# Substitutions in a minibinder against an AB hydrolase-1 domain-containing protein

The target is an AB hydrolase-1 domain-containing protein from the Terrabacteria group.

Target sequence: MNGYSYVFSGIDMMEMNYIGWANYLSQVIMKNPERPELSKELEESFCSTDPTVARQFAIATFFSDNREDVLKVTVPSLILQCSDDAIAPIEVGRYMHRTLSESTLYLMEATGHCPHVSHPEETVRLINKYLTTTFVGYTSNG

Starting binder: QSVEEFMRSQQLKDLRDIAKRLKKATGDEELANHFFEDASESGPFFFDFNGPVILFPFSFAYLRRQ

Co-folded model of the target and the binder:
């Protein structure tokens, strides 16, 4: 059920009130209500964008099915799965991990769908961990 | 402004921020630059639908940077 039900409510709101829709959807995406500045930044981005483009973006984000495209990935991959994500429940991250043979899955303490915005320190820490444990010889000989 | 332009601009902004933090945390500017180059060429992973944040950063684009 991901963010599917939230998107349908947001679409009704968009047809009636674009500013209200942008506010609602940004909160659903960010999911950190105690930190309203996170959703406000995304809301402002939506509000500065052509409503037709923003609607198409929301439709593509919430209604796309990329399962066939996942099967085409043959390179090592890092999956960062947030703990409470309205767009991508934990089962999505687990499915991708089972499907991508050379993948590493980290379950994050971060909530929401944008951990790089809401939890930048955890995001960077996990990326660095992945790079230093998966590609031990990556760093130069220095 | 198209949907693709909107998504691309948000992705690049986010990738630059991550690369900056990665450089600060590791002290390794070359690593951070390679991360940014690989991630920016690898395709969607911010606001991309139906998935957690997925990075195809170093092994995919880094190996093909020649």

All structures and binding outcomes here are computed, not measured.

## Asp14 to Phe

The predicted effect of Asp14 to Phe on binding is strongly unfavorable. In the binder's first helix, Asp14 hydrogen-bonds to target His116 and rests against it. A phenyl ring cannot make that bond and needs more room, which may explain why the variant has no reliable pose.

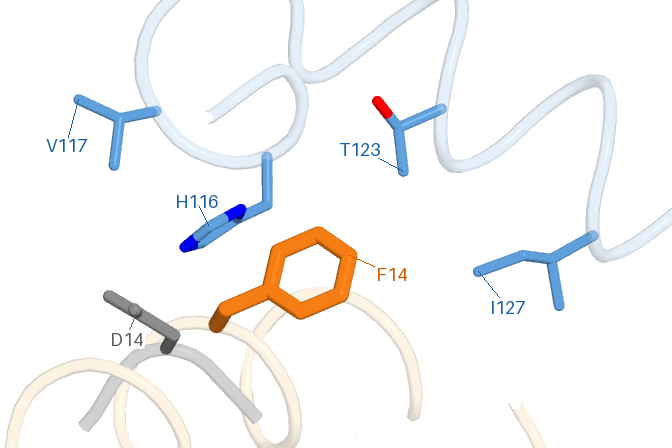
Asp14 to Phe, with the old side chain gray, the new one orange, and target residues including His116 and Ile127 blue. Here and below, any dashes link polar atoms that lie close in one sampled model; some don't hold up in repeat predictions, and the text doesn't count them.

## Phe49 to Asp

The modelled interface after Phe49 to Asp is less stable. This binder loop residue originally lies against target Thr61, and the variant cannot be placed with confidence. A small, charged carboxylate probably replaces the ring's packing poorly.

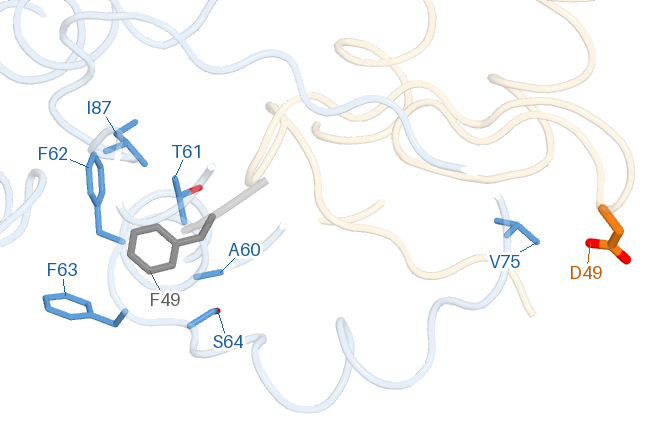
Phe49 to Asp, overlaid on the earlier pose near target Ala60, Thr61 and Phe62.

## Asp14 to Phe, Asp48 to His and Asn50 to Gly

After these substitutions, the binder is expected to lose affinity. Binder loop residues Asp48 and Asn50 only graze the target beforehand, so losing Asp14's bond to target His116 is the likeliest cause. With no dependable pose, contacts cannot explain why the setback is milder than with Phe14 alone.

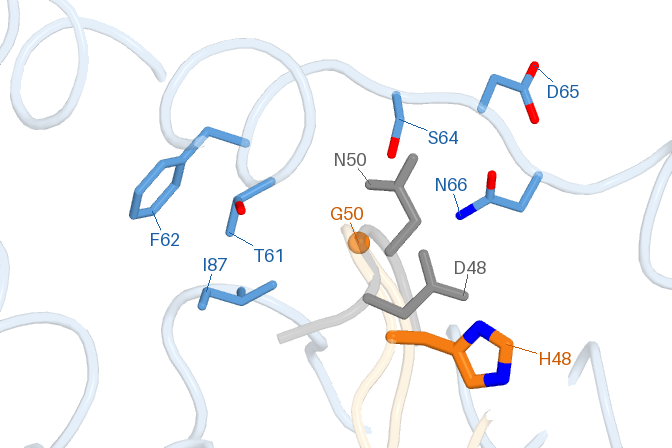
Asn50 to Gly and Asp48 to His near target Thr61, Ser64 and Asn66.

## Arg21 to Met, Phe35 to His and Ser59 to Arg

This combination has an unfavorable predicted effect on binding. The pose shifts, and Met21 adds target His116 and Thr123 to its neighbors. However, His35 loses the packing Phe35 had on target Ile127, and Arg59 merely brushes target Val75. A polar ring may suit Ile127 poorly, though that substitution is not tested alone.

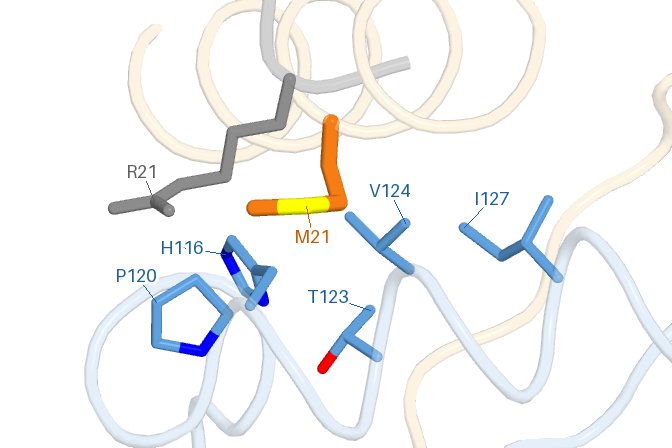
Arg21 to Met near target His116, Pro120 and Val124, with the old binder overlaid on the new pose.

## Leu31 to Tyr

The modelled interface after Leu31 to Tyr is more stable, and this variant replaces the starting design as the incumbent. In the binder's second helix, Leu31 touches target Leu131 and Tyr138. Tyr31 instead lies against target Tyr138 and Ser140 and hydrogen-bonds to target Asn128, while binder Asp38 gains a bond to target Tyr138. Tyrosine probably suits this partly polar patch by offering both a ring and a hydroxyl.

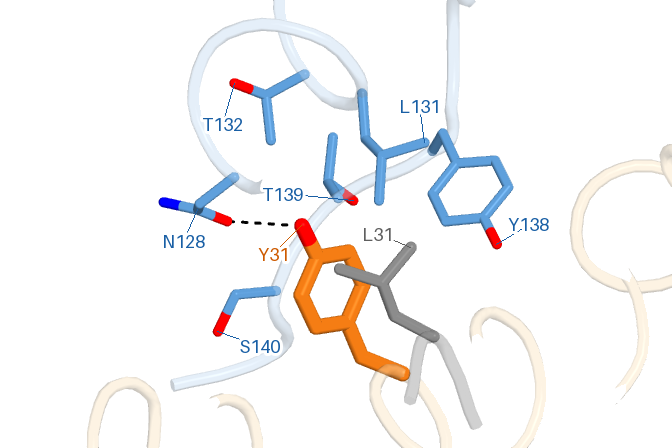
Leu31 to Tyr among target Asn128, Leu131, Tyr138 and Ser140.

## Thr26 to Ala, Asp48 to Tyr and Phe49 to Ser

These substitutions bring a large predicted loss of affinity relative to the incumbent, leaving no trustworthy pose. Beforehand, Thr26 hardly meets the target, Asp48 makes a backbone hydrogen bond with target His113, and Phe49 contacts target Phe57 and Thr61. Losing the ring at 49 again is a plausible contributor.

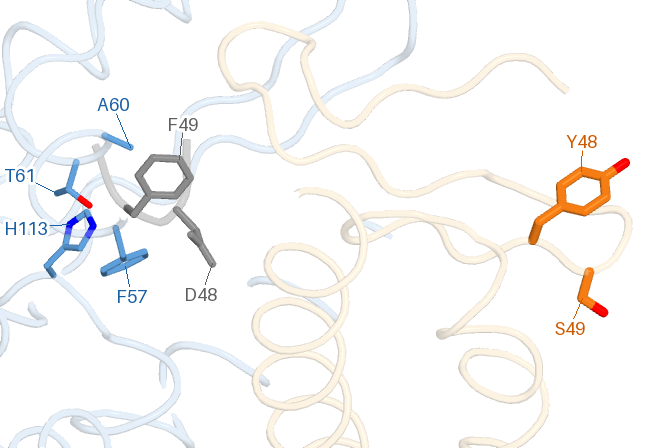
Phe49 to Ser and Asp48 to Tyr, overlaid on the earlier pose beside target Phe57, Thr61 and His113.

## Pro52 to Ile

The computed effect of Pro52 to Ile on binding is unfavorable. In the binder's strand, Pro52 nestles against target Ile79, Gln81, Val92 and Met96. Ile52 ends up at target Tyr130 and Phe135, and binder Val53 now pairs with the backbone of target Pro76 and Leu78. The preceding loop loses contacts with target His113 and Phe57. Without proline's constraint, the strand apparently can slide, here into a poorer alignment.

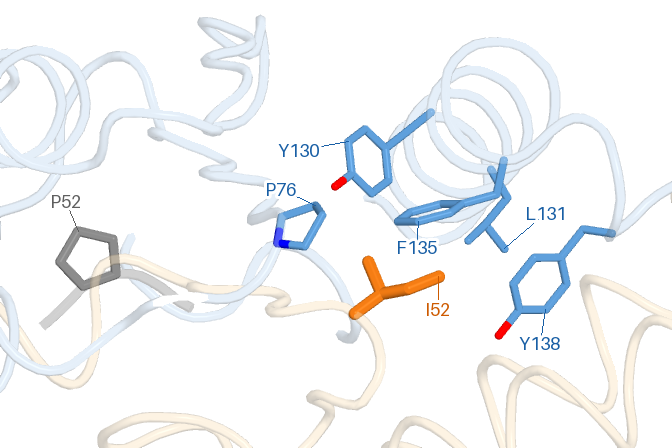
Pro52 to Ile near target Tyr130 and Phe135, with the old binder overlaid on the new pose.

## Asp48 to Asn, Pro52 to Ile and Ile54 to Leu

With these together, the modelled interface is more stable, and all three join Tyr31 in the incumbent. The strand's register, meaning which residues pair across the sheet, moves by one. Ile52 and Leu54 form backbone hydrogen bonds with target Leu80 and Leu78, originally the partners of binder Val53 and Leu55.

Ile52 also packs against target Leu80, Pro115 and His116, while position 54 leaves target Met96 for Leu78 and Ile127. Position 48 trades its bond with target His113 for contact with Phe57. Since Ile52 alone fares worse, its companions probably help settle the aliphatic side chains onto this largely hydrophobic surface.

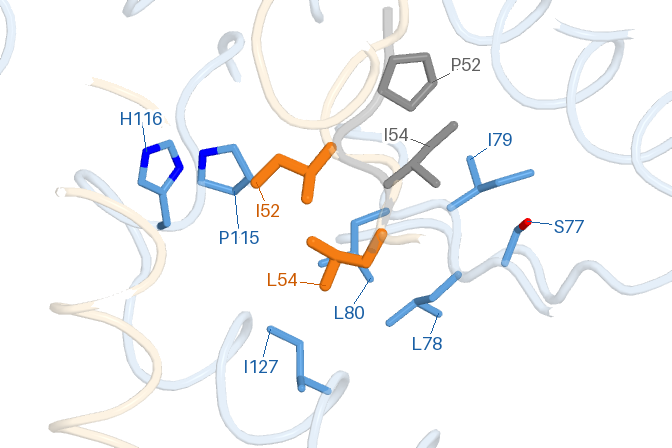
Pro52 to Ile and Ile54 to Leu alongside target Leu78, Leu80, Pro115 and Ile127.

## Val3 to Gln, Phe6 to Asp and Leu54 to Gln

This variant is expected to bind far more weakly than the incumbent, and its placement is uncertain. Previously, Val3 touches target Gln56, Phe6 meets target Thr49, Val53 and Phe57, and Leu54 covers target Leu78 and Ile127. Burying polar replacements there would probably be costly, though their individual shares are unknown.

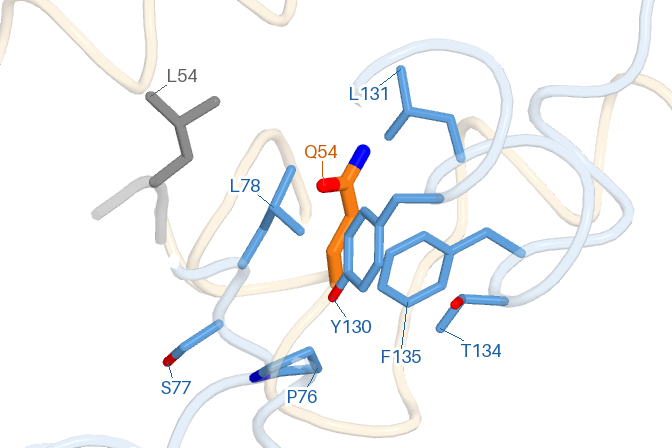
Leu54 to Gln, overlaid on the earlier pose near target Leu78, Tyr130 and Leu131.

## Asn48 to His

The predicted effect of Asn48 to His on binding is about neutral, so the incumbent keeps Asn48. Both side chains lean on target Phe57, suggesting that either polar group can supply this contact.

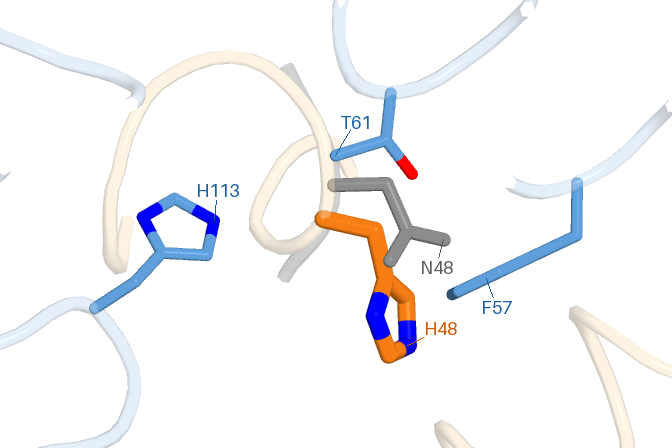
Asn48 to His beside target Phe57, Thr61 and His113.

## Arg21 to Tyr, Ser59 to Trp and Phe60 to Arg

The modelled interface after these substitutions is more stable, and all three enter the incumbent. Tyr21 gives up a salt bridge to target Glu121 but stays against Pro120 and Val124. In the binder's third helix, Trp59 keeps serine's contact with target Phe135 and also reaches Leu131.

Phe60 has no consistent target partner, whereas Arg60 forms a salt bridge with target Glu102, lies along Phe135 and Tyr138, and hydrogen-bonds to the latter. Better anchoring of this helix plausibly explains the gain, although no substitution is isolated.

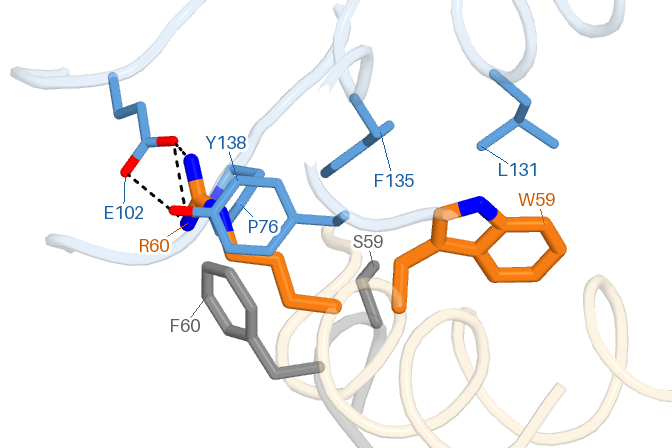
Phe60 to Arg and Ser59 to Trp with target Glu102, Leu131, Phe135 and Tyr138.

## Asp14 to Asn, Phe35 to Lys and Leu63 to Val

After these substitutions, predicted affinity falls far below the incumbent's, and no convincing pose emerges. Asn14 removes the charge beside target His116, Lys35 introduces one where a ring met target Ile127, and Val63 shortens a side chain that reached target Phe135, Tyr138 and Thr139. Any of these could contribute.

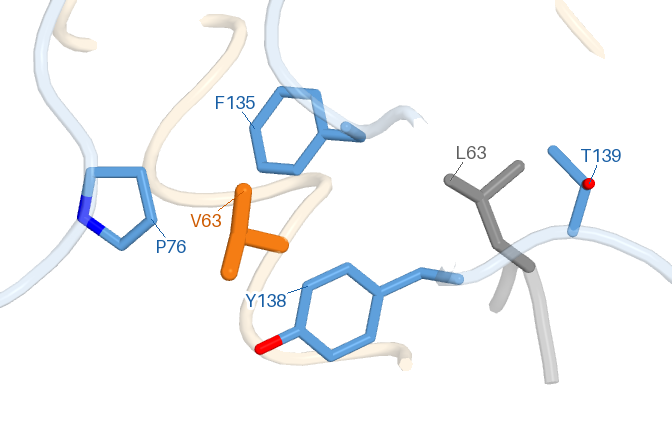
Leu63 to Val, overlaid on the earlier pose near target Phe135, Tyr138 and Thr139.

## Tyr31 to Leu, Phe47 to Leu and Phe56 to Tyr

The computed effect of this set on binding is strongly unfavorable, with the pose unresolved. Leu31 cannot keep tyrosine's bond to target Asn128, and Leu47 removes a loop ring from target His116. Phe56 pairs with the backbone of target Pro76 and sits against Tyr130 and Leu131, where an added hydroxyl might fit poorly.

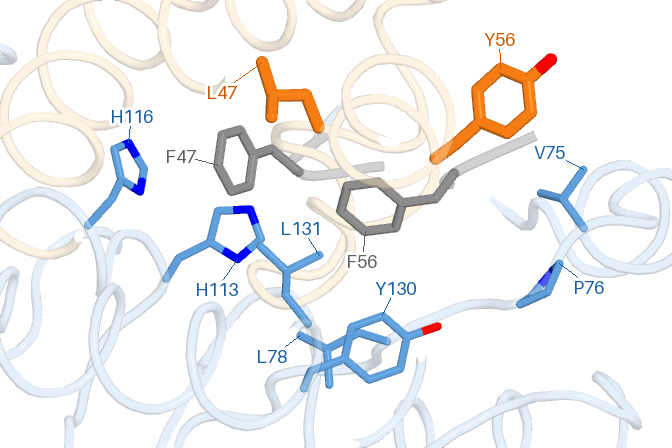
Phe56 to Tyr and Phe47 to Leu with target Pro76, His116, Tyr130 and Leu131.

## Thr26 to His, Trp59 to Leu and Arg64 to Leu

The interface after these substitutions is predicted to be much less stable, and the binder cannot be reliably positioned. In the incumbent, Thr26 skims target Asn128, Trp59 covers target Leu131 and Phe135, and Arg64 pairs with the backbone of target Tyr138. Losing tryptophan's broad surface may matter, but contacts alone do not explain so large a drop.

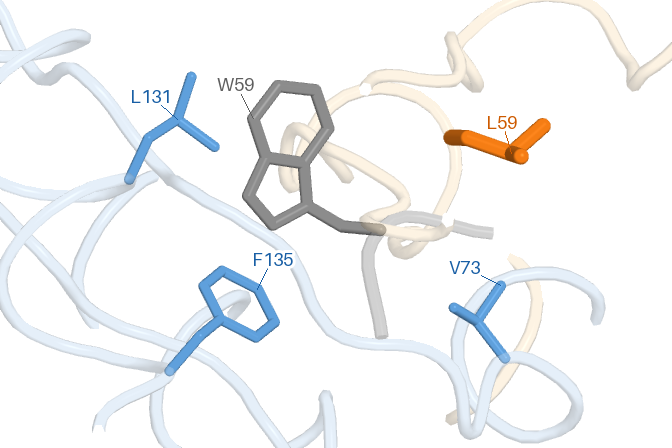
Trp59 to Leu, overlaid on the earlier pose near target Val73, Leu131 and Phe135.

## Phe6 to Met, Asn50 to Lys and Trp59 to Leu

This variant is expected to lose affinity relative to the incumbent. Met6 preserves contact with target Val53 and Phe57, but Lys50 loses asparagine's contact with target Met96. Leu59 keeps target Phe135 while exchanging Leu131 for Tyr138, and binder Arg60 loses its hold on that tyrosine. Both the loop and the third helix may be less well seated.

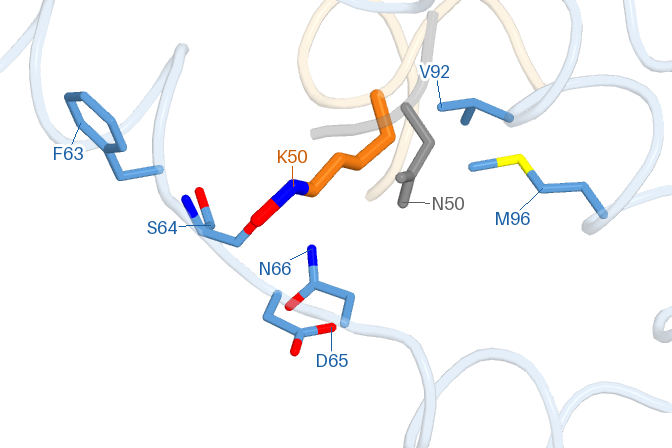
Asn50 to Lys near target Phe63, Ser64, Val92 and Met96.

## Phe6 to Tyr, Phe49 to Lys and Arg60 to His

The predicted effect of this combination on binding is strongly unfavorable. The pose shifts, and Tyr6 gains a hydrogen bond to target Ser45, but neither Lys49 nor His60 holds a steady target contact. Phe49 is already peripheral in the incumbent, so losing Arg60's links to target Glu102, Phe135 and Tyr138 seems the likelier cause.

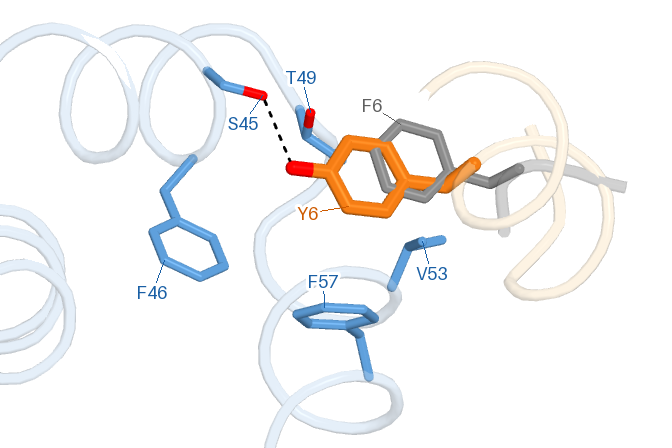
Phe6 to Tyr beside target Ser45, Thr49, Val53 and Phe57.

## What this target wants from a binder

The best design carries Tyr21, Tyr31, Asn48, Ile52, Leu54, Trp59 and Arg60. It is predicted to bind far better than the start, with a confidently modelled interface.

Final binder: QSVEEFMRSQQLKDLRDIAKYLKKATGDEEYANHFFEDASESGPFFFNFNGIVLLFPFWRAYLRRQ

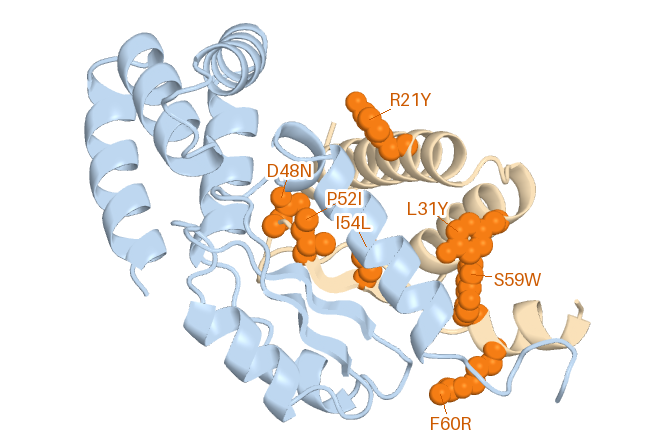
The final complex, with the target pale blue, the binder pale orange and the substituted side chains as orange spheres.

The predictions favor a binder whose backbone at 52, 54 and 56 pairs with target Leu80, Leu78 and Pro76. Aliphatic Ile52 and Leu54, introduced together with Asn48, cover the adjoining hydrophobic surface.

Around that strand, they favor nonpolar packing from binder positions 6 and 7 on target Phe57, aspartate at 14 for target His116, tyrosine at 31 for target Asn128, and phenylalanine at 35 for target Ile127. In the third helix, a large aromatic at 59 appears to suit target Leu131 and Phe135, with arginine at 60 reaching target Glu102 and Tyr138.

They disfavor phenylalanine at 14, Ile52 without its companions, and aspartate at 49 in the original register. Combined substitutions also argue, less directly, against polar replacements at 35 and 54, charge at 6, and shorter side chains at 59 and 60.